The target is a plant invertase/pectin methylesterase inhibitor superfamily protein from Striga.

Target sequence: MSLIFLSFLYALSLSTTAAMPTDFINASCHATLYSTLCYKSLKPYAWKIQKSPRLIAMMALSISVKTARETESYLAKLAKSDRLSSRESGAVKDCLKEMGNTVSQLNDSVTELKKLDKGDFSWHMSNLKTWVSAALTDESTCTDGFSDGAQNGEIKSKIQAKMGIVVQLTSNALALCNKLG

Starting minibinder sequence: MDEEEEERLMYQLIEVLKEAAEEVKKTGSVKAYEEVFEAFSDRHLEIALKYLNKAVAFFLENEDDWDSFPTEEQAKVMRRIVLKEIRRRARERR

This is the structural model for those sequences.
Amino acid sequence: MSLIFLSFLYALSLSTTAAMPTDFINASCHATLYSTLCYKSLKPYAWKIQKSPRLIAMMALSISVKTARETESYLAKLAKSDRLSSRESGAVKDCLKEMGNTVSQLNDSVTELKKLDKGDFSWHMSNLKTWVSAALTDESTCTDGFSDGAQNGEIKSKIQAKMGIVVQLTSNALALCNKLG
Amino acid sequence: MDEEEEERLMYQLIEVLKEAAEEVKKTGSVKAYEEVFEAFSDRHLEIALKYLNKAVAFFLENEDDWDSFPTEEQAKVMRRIVLKEIRRRARERR
């Protein structure tokens, strides 16, 4: 075993008093409106985020994209089922369209985030915020389409619960992106 | 309790792996990974494998390389080498 490798092990032991990646995530999440969800959703990725403000924002956006895609997939399957009334089917199909827009806009926001360190920071930051805000609008439009009290179903409740999570994740991601500049 | 200490140790081991990765970049050789894993205790190898499995699983989600440690290539290479060392030790105990 080389002396250089032993130096690495000693350096590791001397760093045991440093703040942990989970402490960084907790502190970052204080900037978000849904801080409990922020911490719970990001904690599993502490190993990747480390203490990077850019990586925590990227991870939050990526989680929002993934959850939006899962919700889109759920709506697509629901729209094809024969479990829906005519009114429910229309609302689900409308929400499915909005979620397609959401996924596209969140993907565009990830692309802009990756470009922030490639020059033209102000332009890419402005585009990033525009895309995430547009995604929030489309997510809200989907949930608003189910606010009519004439549709009191298990389907409405489940969609609203899923959309609530997507909205909260997207809002948190925007807050973390805003901390970048 | 033990899980919290294992997690802290995992982050300490990640710092060692970062140092090894910098040496691999400088030399173009994976020998630094091999040397690190040969020096790890059996417990540290288990923790490192847990971490690397998590990292590889993460990249299965079509996640691109964010130019950050570990990259997909780094995670796959290190996992292969840690498994090789674990298997080598298991054979020697037979």

All structures and effects on binding described here come from computation, not from measurement.

The first variant changes Trp66 to Phe in a binder loop, where the tryptophan lies against target Lys48, Leu55, Met58, Met59 and Ser62. Predicted affinity is higher, and this becomes the running best. Phe66 retains the leucine and methionine contacts and a backbone hydrogen bond to target Arg54, while binder Asp65 gains a backbone bond to Lys48. The smaller, wholly nonpolar ring may fit this hydrophobic patch more comfortably.

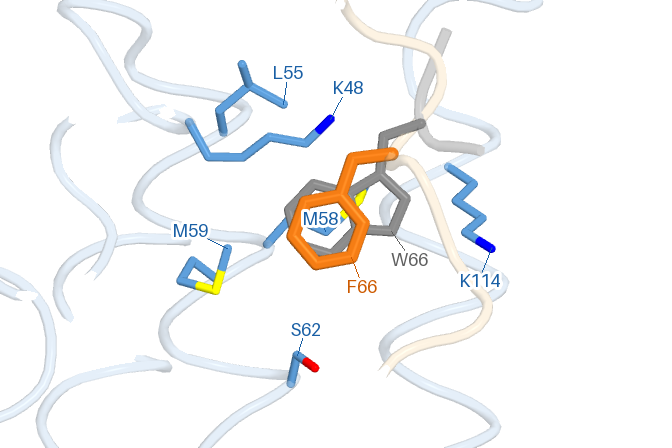
Trp66 to Phe near target Leu55, Met58 and Met59, with the old side chain gray, the new one orange and target residues blue. Only one of the repeated predictions is pictured each time, with dashes for its possible hydrogen bonds; the text goes by what most predictions agree on, which may be fewer bonds.

Glu15, which only grazes target Gln50 from the binder's first helix, is changed to Lys. Predicted affinity is much lower than for the running best. The lysine barely reaches target Ala18, and binder residues 65, 66 and 68 lose backbone hydrogen bonds. Added positive charge may be unwelcome near a site bearing lysines and arginines, but the local contacts do not explain so large an effect.

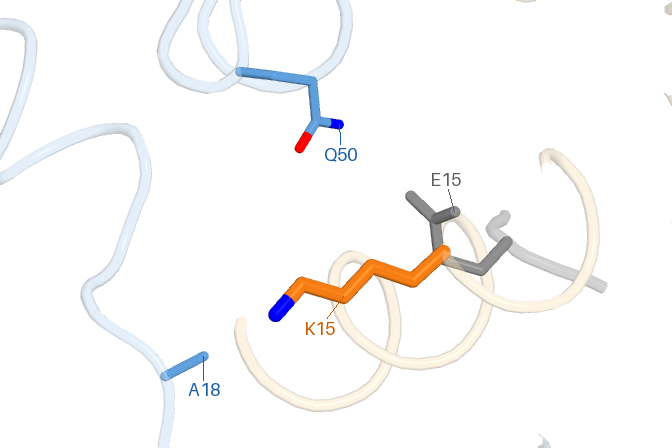
Glu15 to Lys, with target Ala18 and Gln50.

Ser68 to Glu replaces a binder loop residue that hydrogen-bonds to target Lys48 and rests on Leu55. The substitution is predicted to be damaging. Glu68 bonds to target Ser52 and Arg54 instead of Lys48, and the salt bridges from binder Glu61 to target Lys66 and from binder Asp64 to target Lys114 disappear. Although binder Asp65 takes over the pairing with Lys114, the short serine seems to seat the loop better.

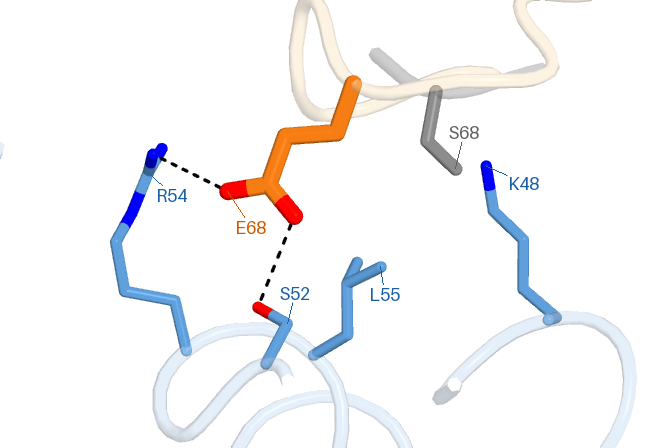
Ser68 to Glu, with target Lys48, Ser52, Arg54 and Leu55.

Binder Asp64, the loop residue that pairs with target Lys114, is replaced by Tyr. This is predicted to be advantageous and is carried forward alongside Phe66. The tyrosine lies across target Met58, Ser62, Val65 and Val110 and hydrogen-bonds to Asn107. Nearby, binder Asn62 gains a hydrogen bond to target Ser62, and binder Glu63 a salt bridge to target Arg69. Covering this largely nonpolar surface is probably worth more than the original ion pair.

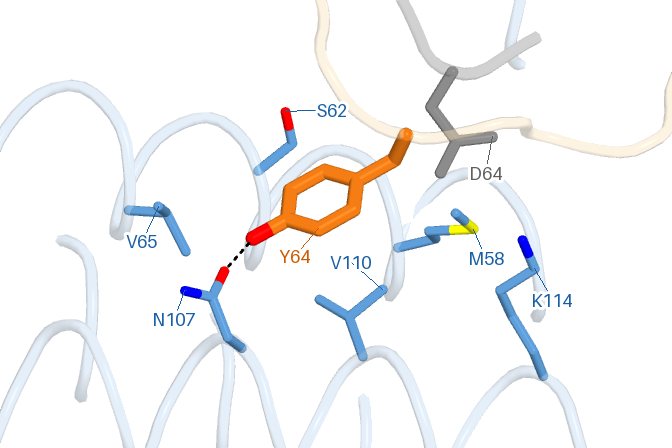
Asp64 to Tyr, with target Met58, Ser62, Val65, Asn107, Val110 and Lys114.

In the binder's third helix, Phe59 makes only slight contact with target Lys48 and is changed to Tyr. Predicted affinity is essentially unchanged, so the running best stands. Tyr59 hydrogen-bonds to Lys48, but binder Phe66 loses its backbone bond to target Arg54, and the two effects may cancel.

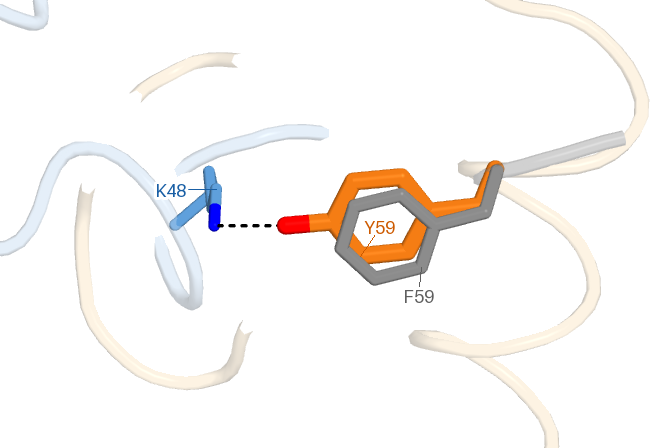
Phe59 to Tyr, with target Lys48.

Glu63 to Leu removes the binder loop's salt bridge with target Arg69. The substitution is predicted to be tolerated, without gain, and is not kept. Leu63 settles against target Tyr45, Ser62, Ile63 and Lys66, while binder Tyr64 leaves target Met58 and binder Asn62 and Asp65 lose hydrogen bonds. This patch evidently accepts a nonpolar group, but supplying it from position 63 appears to cost as much as it returns.

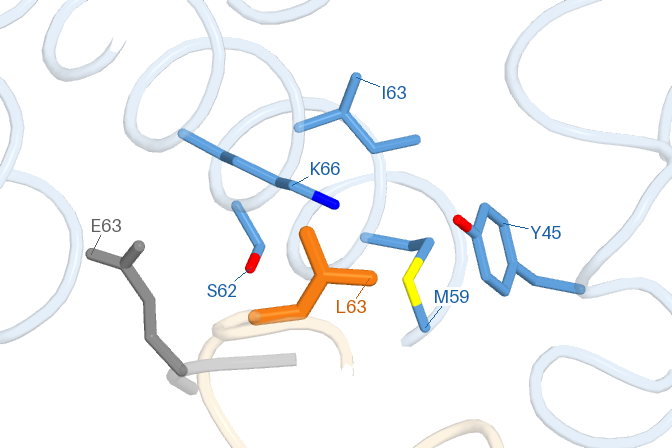
Glu63 to Leu, with target Tyr45, Met59, Ser62, Ile63 and Lys66 and the old binder laid onto the new pose.

Near the binder's N terminus, Glu7 lightly brushes target Thr22 and is changed to Arg. Predicted affinity is lower. The arginine hardly touches target Met20, and binder Tyr11, one helical turn away, loses its hydrogen bond to the backbone of target Trp47. The cost may therefore arise indirectly, through that tyrosine.

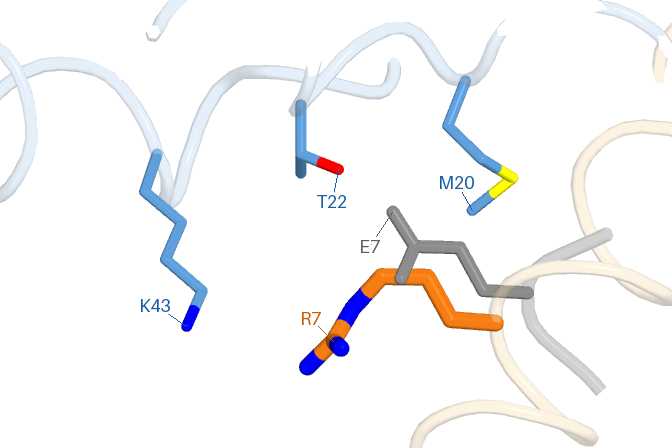
Glu7 to Arg, with target Met20, Thr22 and Lys43.

Val36 to Tyr enlarges a residue of the binder's second helix that has no consistent contact with the target. Predicted affinity stays about level, and the running best is retained. Tyr36 and binder Glu35 both reach target Ile4, and binder Glu19 hydrogen-bonds to target Ser7. Extra contact with the target's N-terminal helix seems to add little.

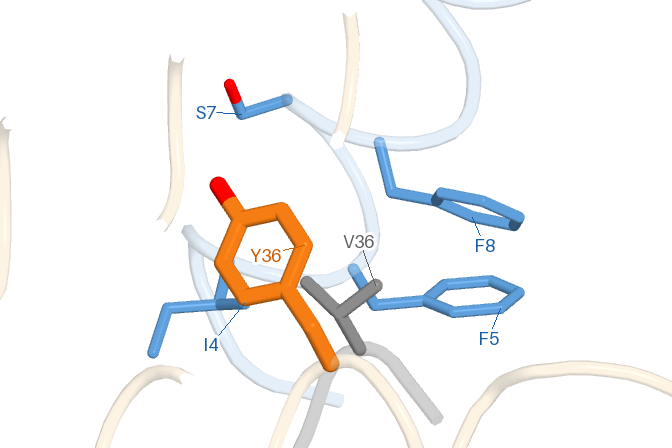
Val36 to Tyr, with target Ile4, Phe5, Ser7 and Phe8.

Binder Lys54, which lies against target Trp47 from the third helix, becomes Glu. The predicted effect is damaging. Glu54 scarcely meets the tryptophan, and binder Phe66 loses its backbone bond to target Arg54, despite new contacts from binder Gln12 and Val36 elsewhere. Lysine's long aliphatic stem and positive charge probably suit the electron-rich indole better than a shorter, acidic side chain.

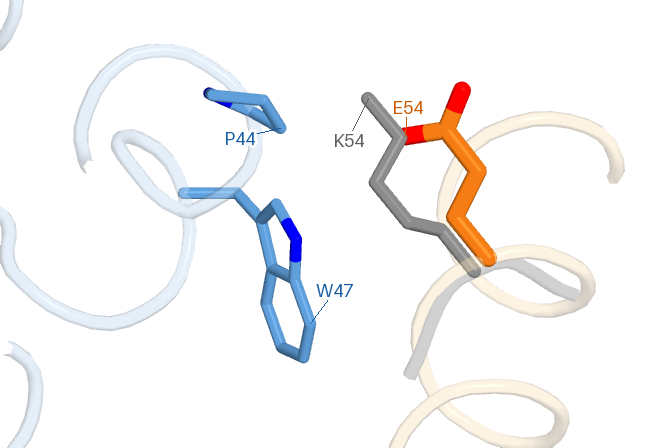
Lys54 to Glu, with target Pro44 and Trp47.

Tyr64 to Leu replaces the binder ring that spans target Met58, Ser62, Val65 and Val110 and bonds to Asn107. Predicted affinity is far lower than for the running best. Leu64 touches only target Ser62, and binder Asn62, Glu63 and Phe66 lose polar contacts. Hydrophobicity alone appears insufficient, since tyrosine offers a reach, a flat face and a hydroxyl that both leucine and the original aspartate lack.

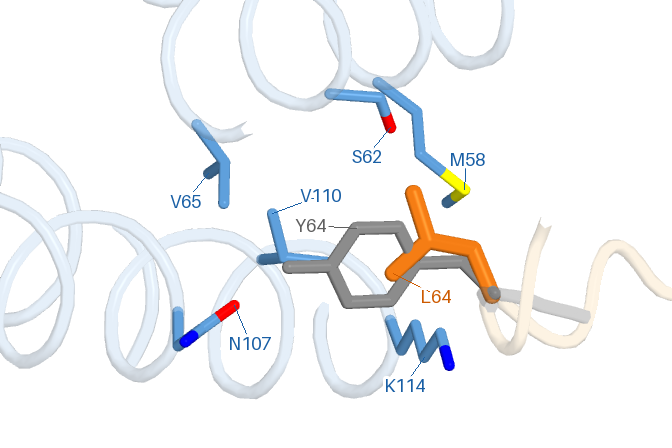
Tyr64 to Leu, with target Met58, Ser62, Val65, Asn107, Val110 and Lys114.

Binder Pro70, a loop residue that rests on target Trp47 and makes a backbone hydrogen bond to Lys48, is changed to Ala. This is predicted to be severely damaging. The binder adopts a different pose, in which Ala70 merely grazes target Leu55. Proline restricts its own backbone, so it likely holds the loop in shape as well as covering the tryptophan.

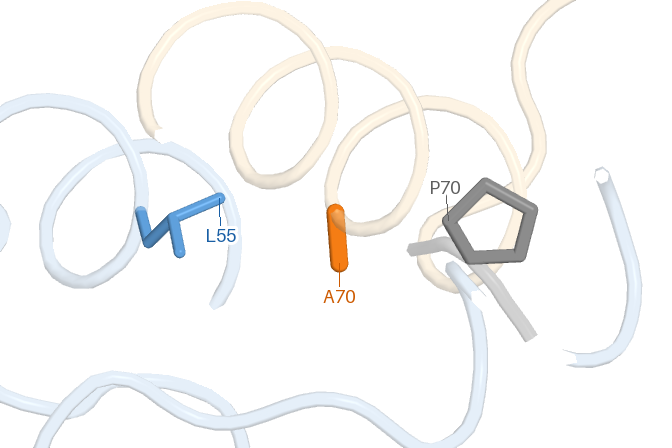
Pro70 to Ala, with target Leu55 and the old binder laid onto the new pose.

Leu13 to Trp places a bulky ring in the binder's first helix, where the leucine has only marginal contact with target Leu12. The variant has much lower predicted affinity. Trp13 meets target Tyr10, but binder Tyr51 separates from target Trp47, binder Tyr64 leaves Met58, and binder Phe66 loses its bond to Arg54. Accommodating the ring may shift the binder away from more valuable contacts.

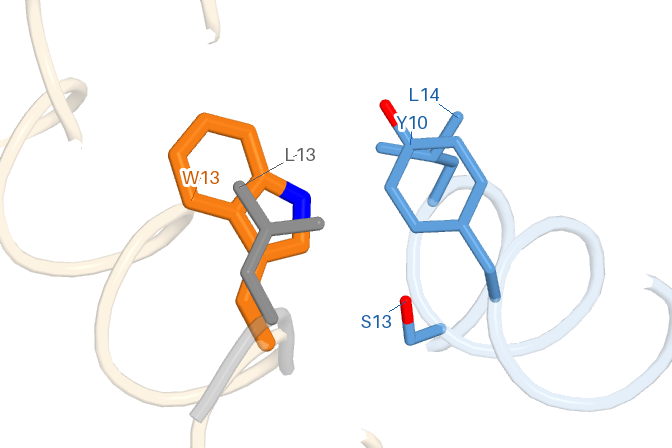
Leu13 to Trp, with target Tyr10, Ser13 and Leu14.

Further along that helix, binder Glu19 leans on target Phe8 and is shortened to Asp. No appreciable change in affinity is predicted, and the substitution is not adopted. Asp19 hydrogen-bonds to target Ser7 instead, apparently exchanging one minor contact for another.

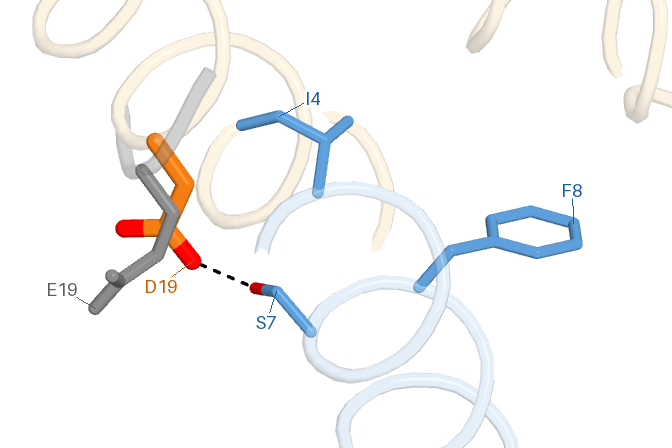
Glu19 to Asp, with target Ile4, Ser7 and Phe8.

Tyr11 to Met alters a first-helix binder residue that contacts target Pro21, Ala46 and Trp47 and hydrogen-bonds to the Trp47 backbone. Predicted affinity is lower. Methionine still touches Pro21 and Trp47 but cannot replace the hydroxyl's bond. Binder Pro70 also loses contact with Trp47, and binder Ser68 its backbone bond to Lys48, suggesting that the tyrosine helps position this stretch of the target against the loop.

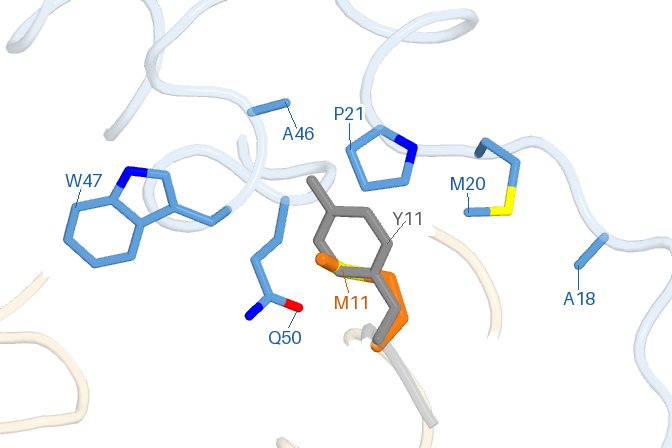
Tyr11 to Met, with target Met20, Pro21, Ala46 and Trp47 among the residues drawn.

Binder Pro70, with its contacts to target Trp47 and Lys48, is next changed to Thr. Predicted affinity is far lower. No reliable pose emerges, so new contacts cannot be assigned. Threonine, like alanine, lacks the ring that constrains the backbone, which supports a structural role for proline here.

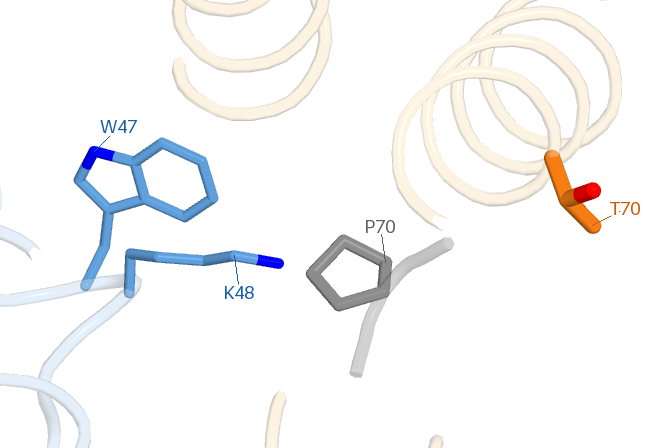
Pro70 to Thr, with target Trp47 and Lys48 and the variant laid onto the earlier design's pose.

The adjacent binder residue, Phe69, has only a glancing contact with target Lys48 and is replaced by Leu. The substitution is predicted to be highly damaging, and the binder's placement becomes uncertain. Direct contacts do not account for this; the ring may instead support the loop from within the binder.

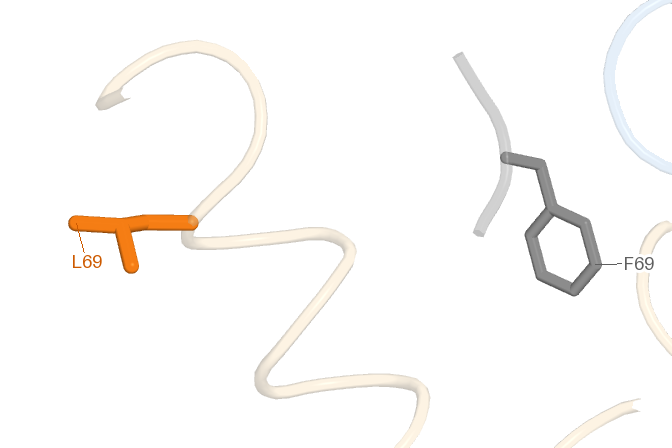
Phe69 to Leu, laid onto the earlier design's pose, with no target residue close enough to draw.

Phe69 to Met puts a more flexible side chain at the same binder position, on the fringe of target Lys48. Predicted affinity is again much lower than for the running best, and the complex cannot be modelled with confidence. Since neither nonpolar replacement serves, the loop plausibly depends on the size and shape of the aromatic ring.

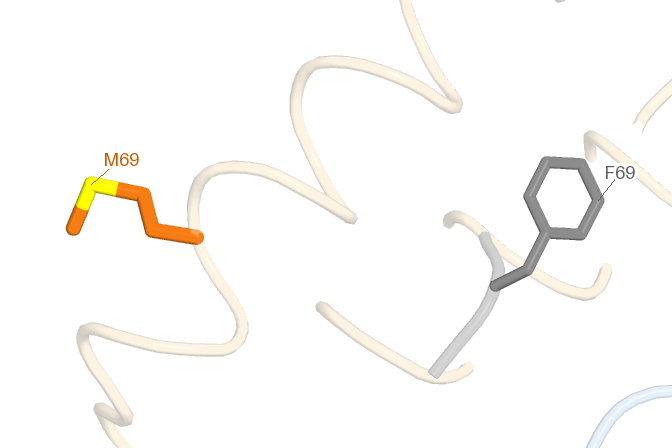
Phe69 to Met, laid onto the earlier design's pose, with no target residue near enough to show.

Binder Asn62, a loop residue hydrogen-bonded to target Ser62, is changed to Phe. Predicted affinity is higher, making this the running best. The ring lies against target Tyr45, Met59, Ser62, Ile63 and Lys66, and binder Glu61 gains a hydrogen bond to Tyr45. Phe62 covers much the same patch as binder Leu63 did, but probably profits from leaving the Glu63 salt bridge and Tyr64 packing intact.

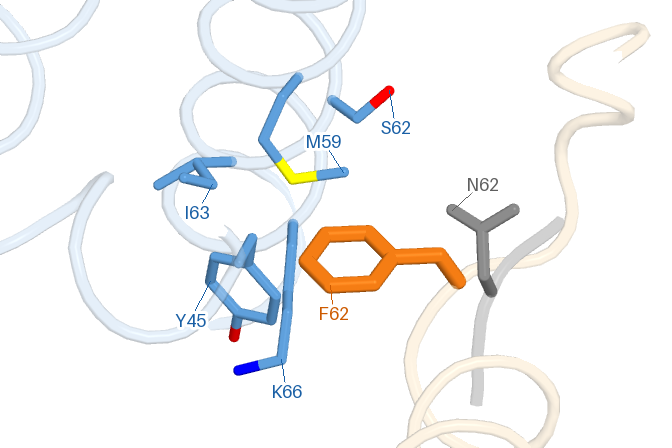
Asn62 to Phe, with target Tyr45, Met59, Ser62, Ile63 and Lys66.

The best design overall combines Trp66 to Phe, Asp64 to Tyr and Asn62 to Phe. Its interface is modelled with confidence, and its predicted affinity is far higher than that of the starting design.

Final sequence: MDEEEEERLMYQLIEVLKEAAEEVKKTGSVKAYEEVFEAFSDRHLEIALKYLNKAVAFFLEFEYDFDSFPTEEQAKVMRRIVLKEIRRRARERR

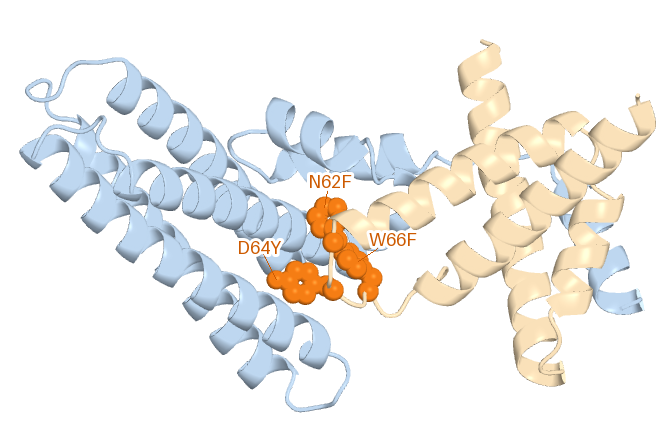
The whole final complex, with the target pale blue, the binder pale orange and side chains that differ from the start as orange spheres.

For this target, the predictions favor a binder loop that lays aromatic rings over the helical surface around target Met58, Met59 and Ser62. The preferred binder residues are Phe62 toward target Tyr45 and Ile63, Tyr64 toward Val110 and Asn107, and Phe66 toward Leu55. A second center is target Trp47, which is best met by binder Tyr11 with its hydrogen-bonding hydroxyl, the long side chain of Lys54 and the ring of Pro70, alongside Tyr51, Ala55 and Phe58. A small polar residue at binder position 68 suits target Lys48, and Phe69 is worth preserving despite its slight contact.

The predictions disfavor replacing binder Phe69 or Pro70, using aliphatic side chains at 11 or 64, adding bulk at 13, introducing glutamate at 54 or 68, and reversing the negative charge at 7 or 15. Added contacts with the target's N-terminal helix bring no predicted benefit, and new contacts generally appear to help only when the loop's existing fit is preserved.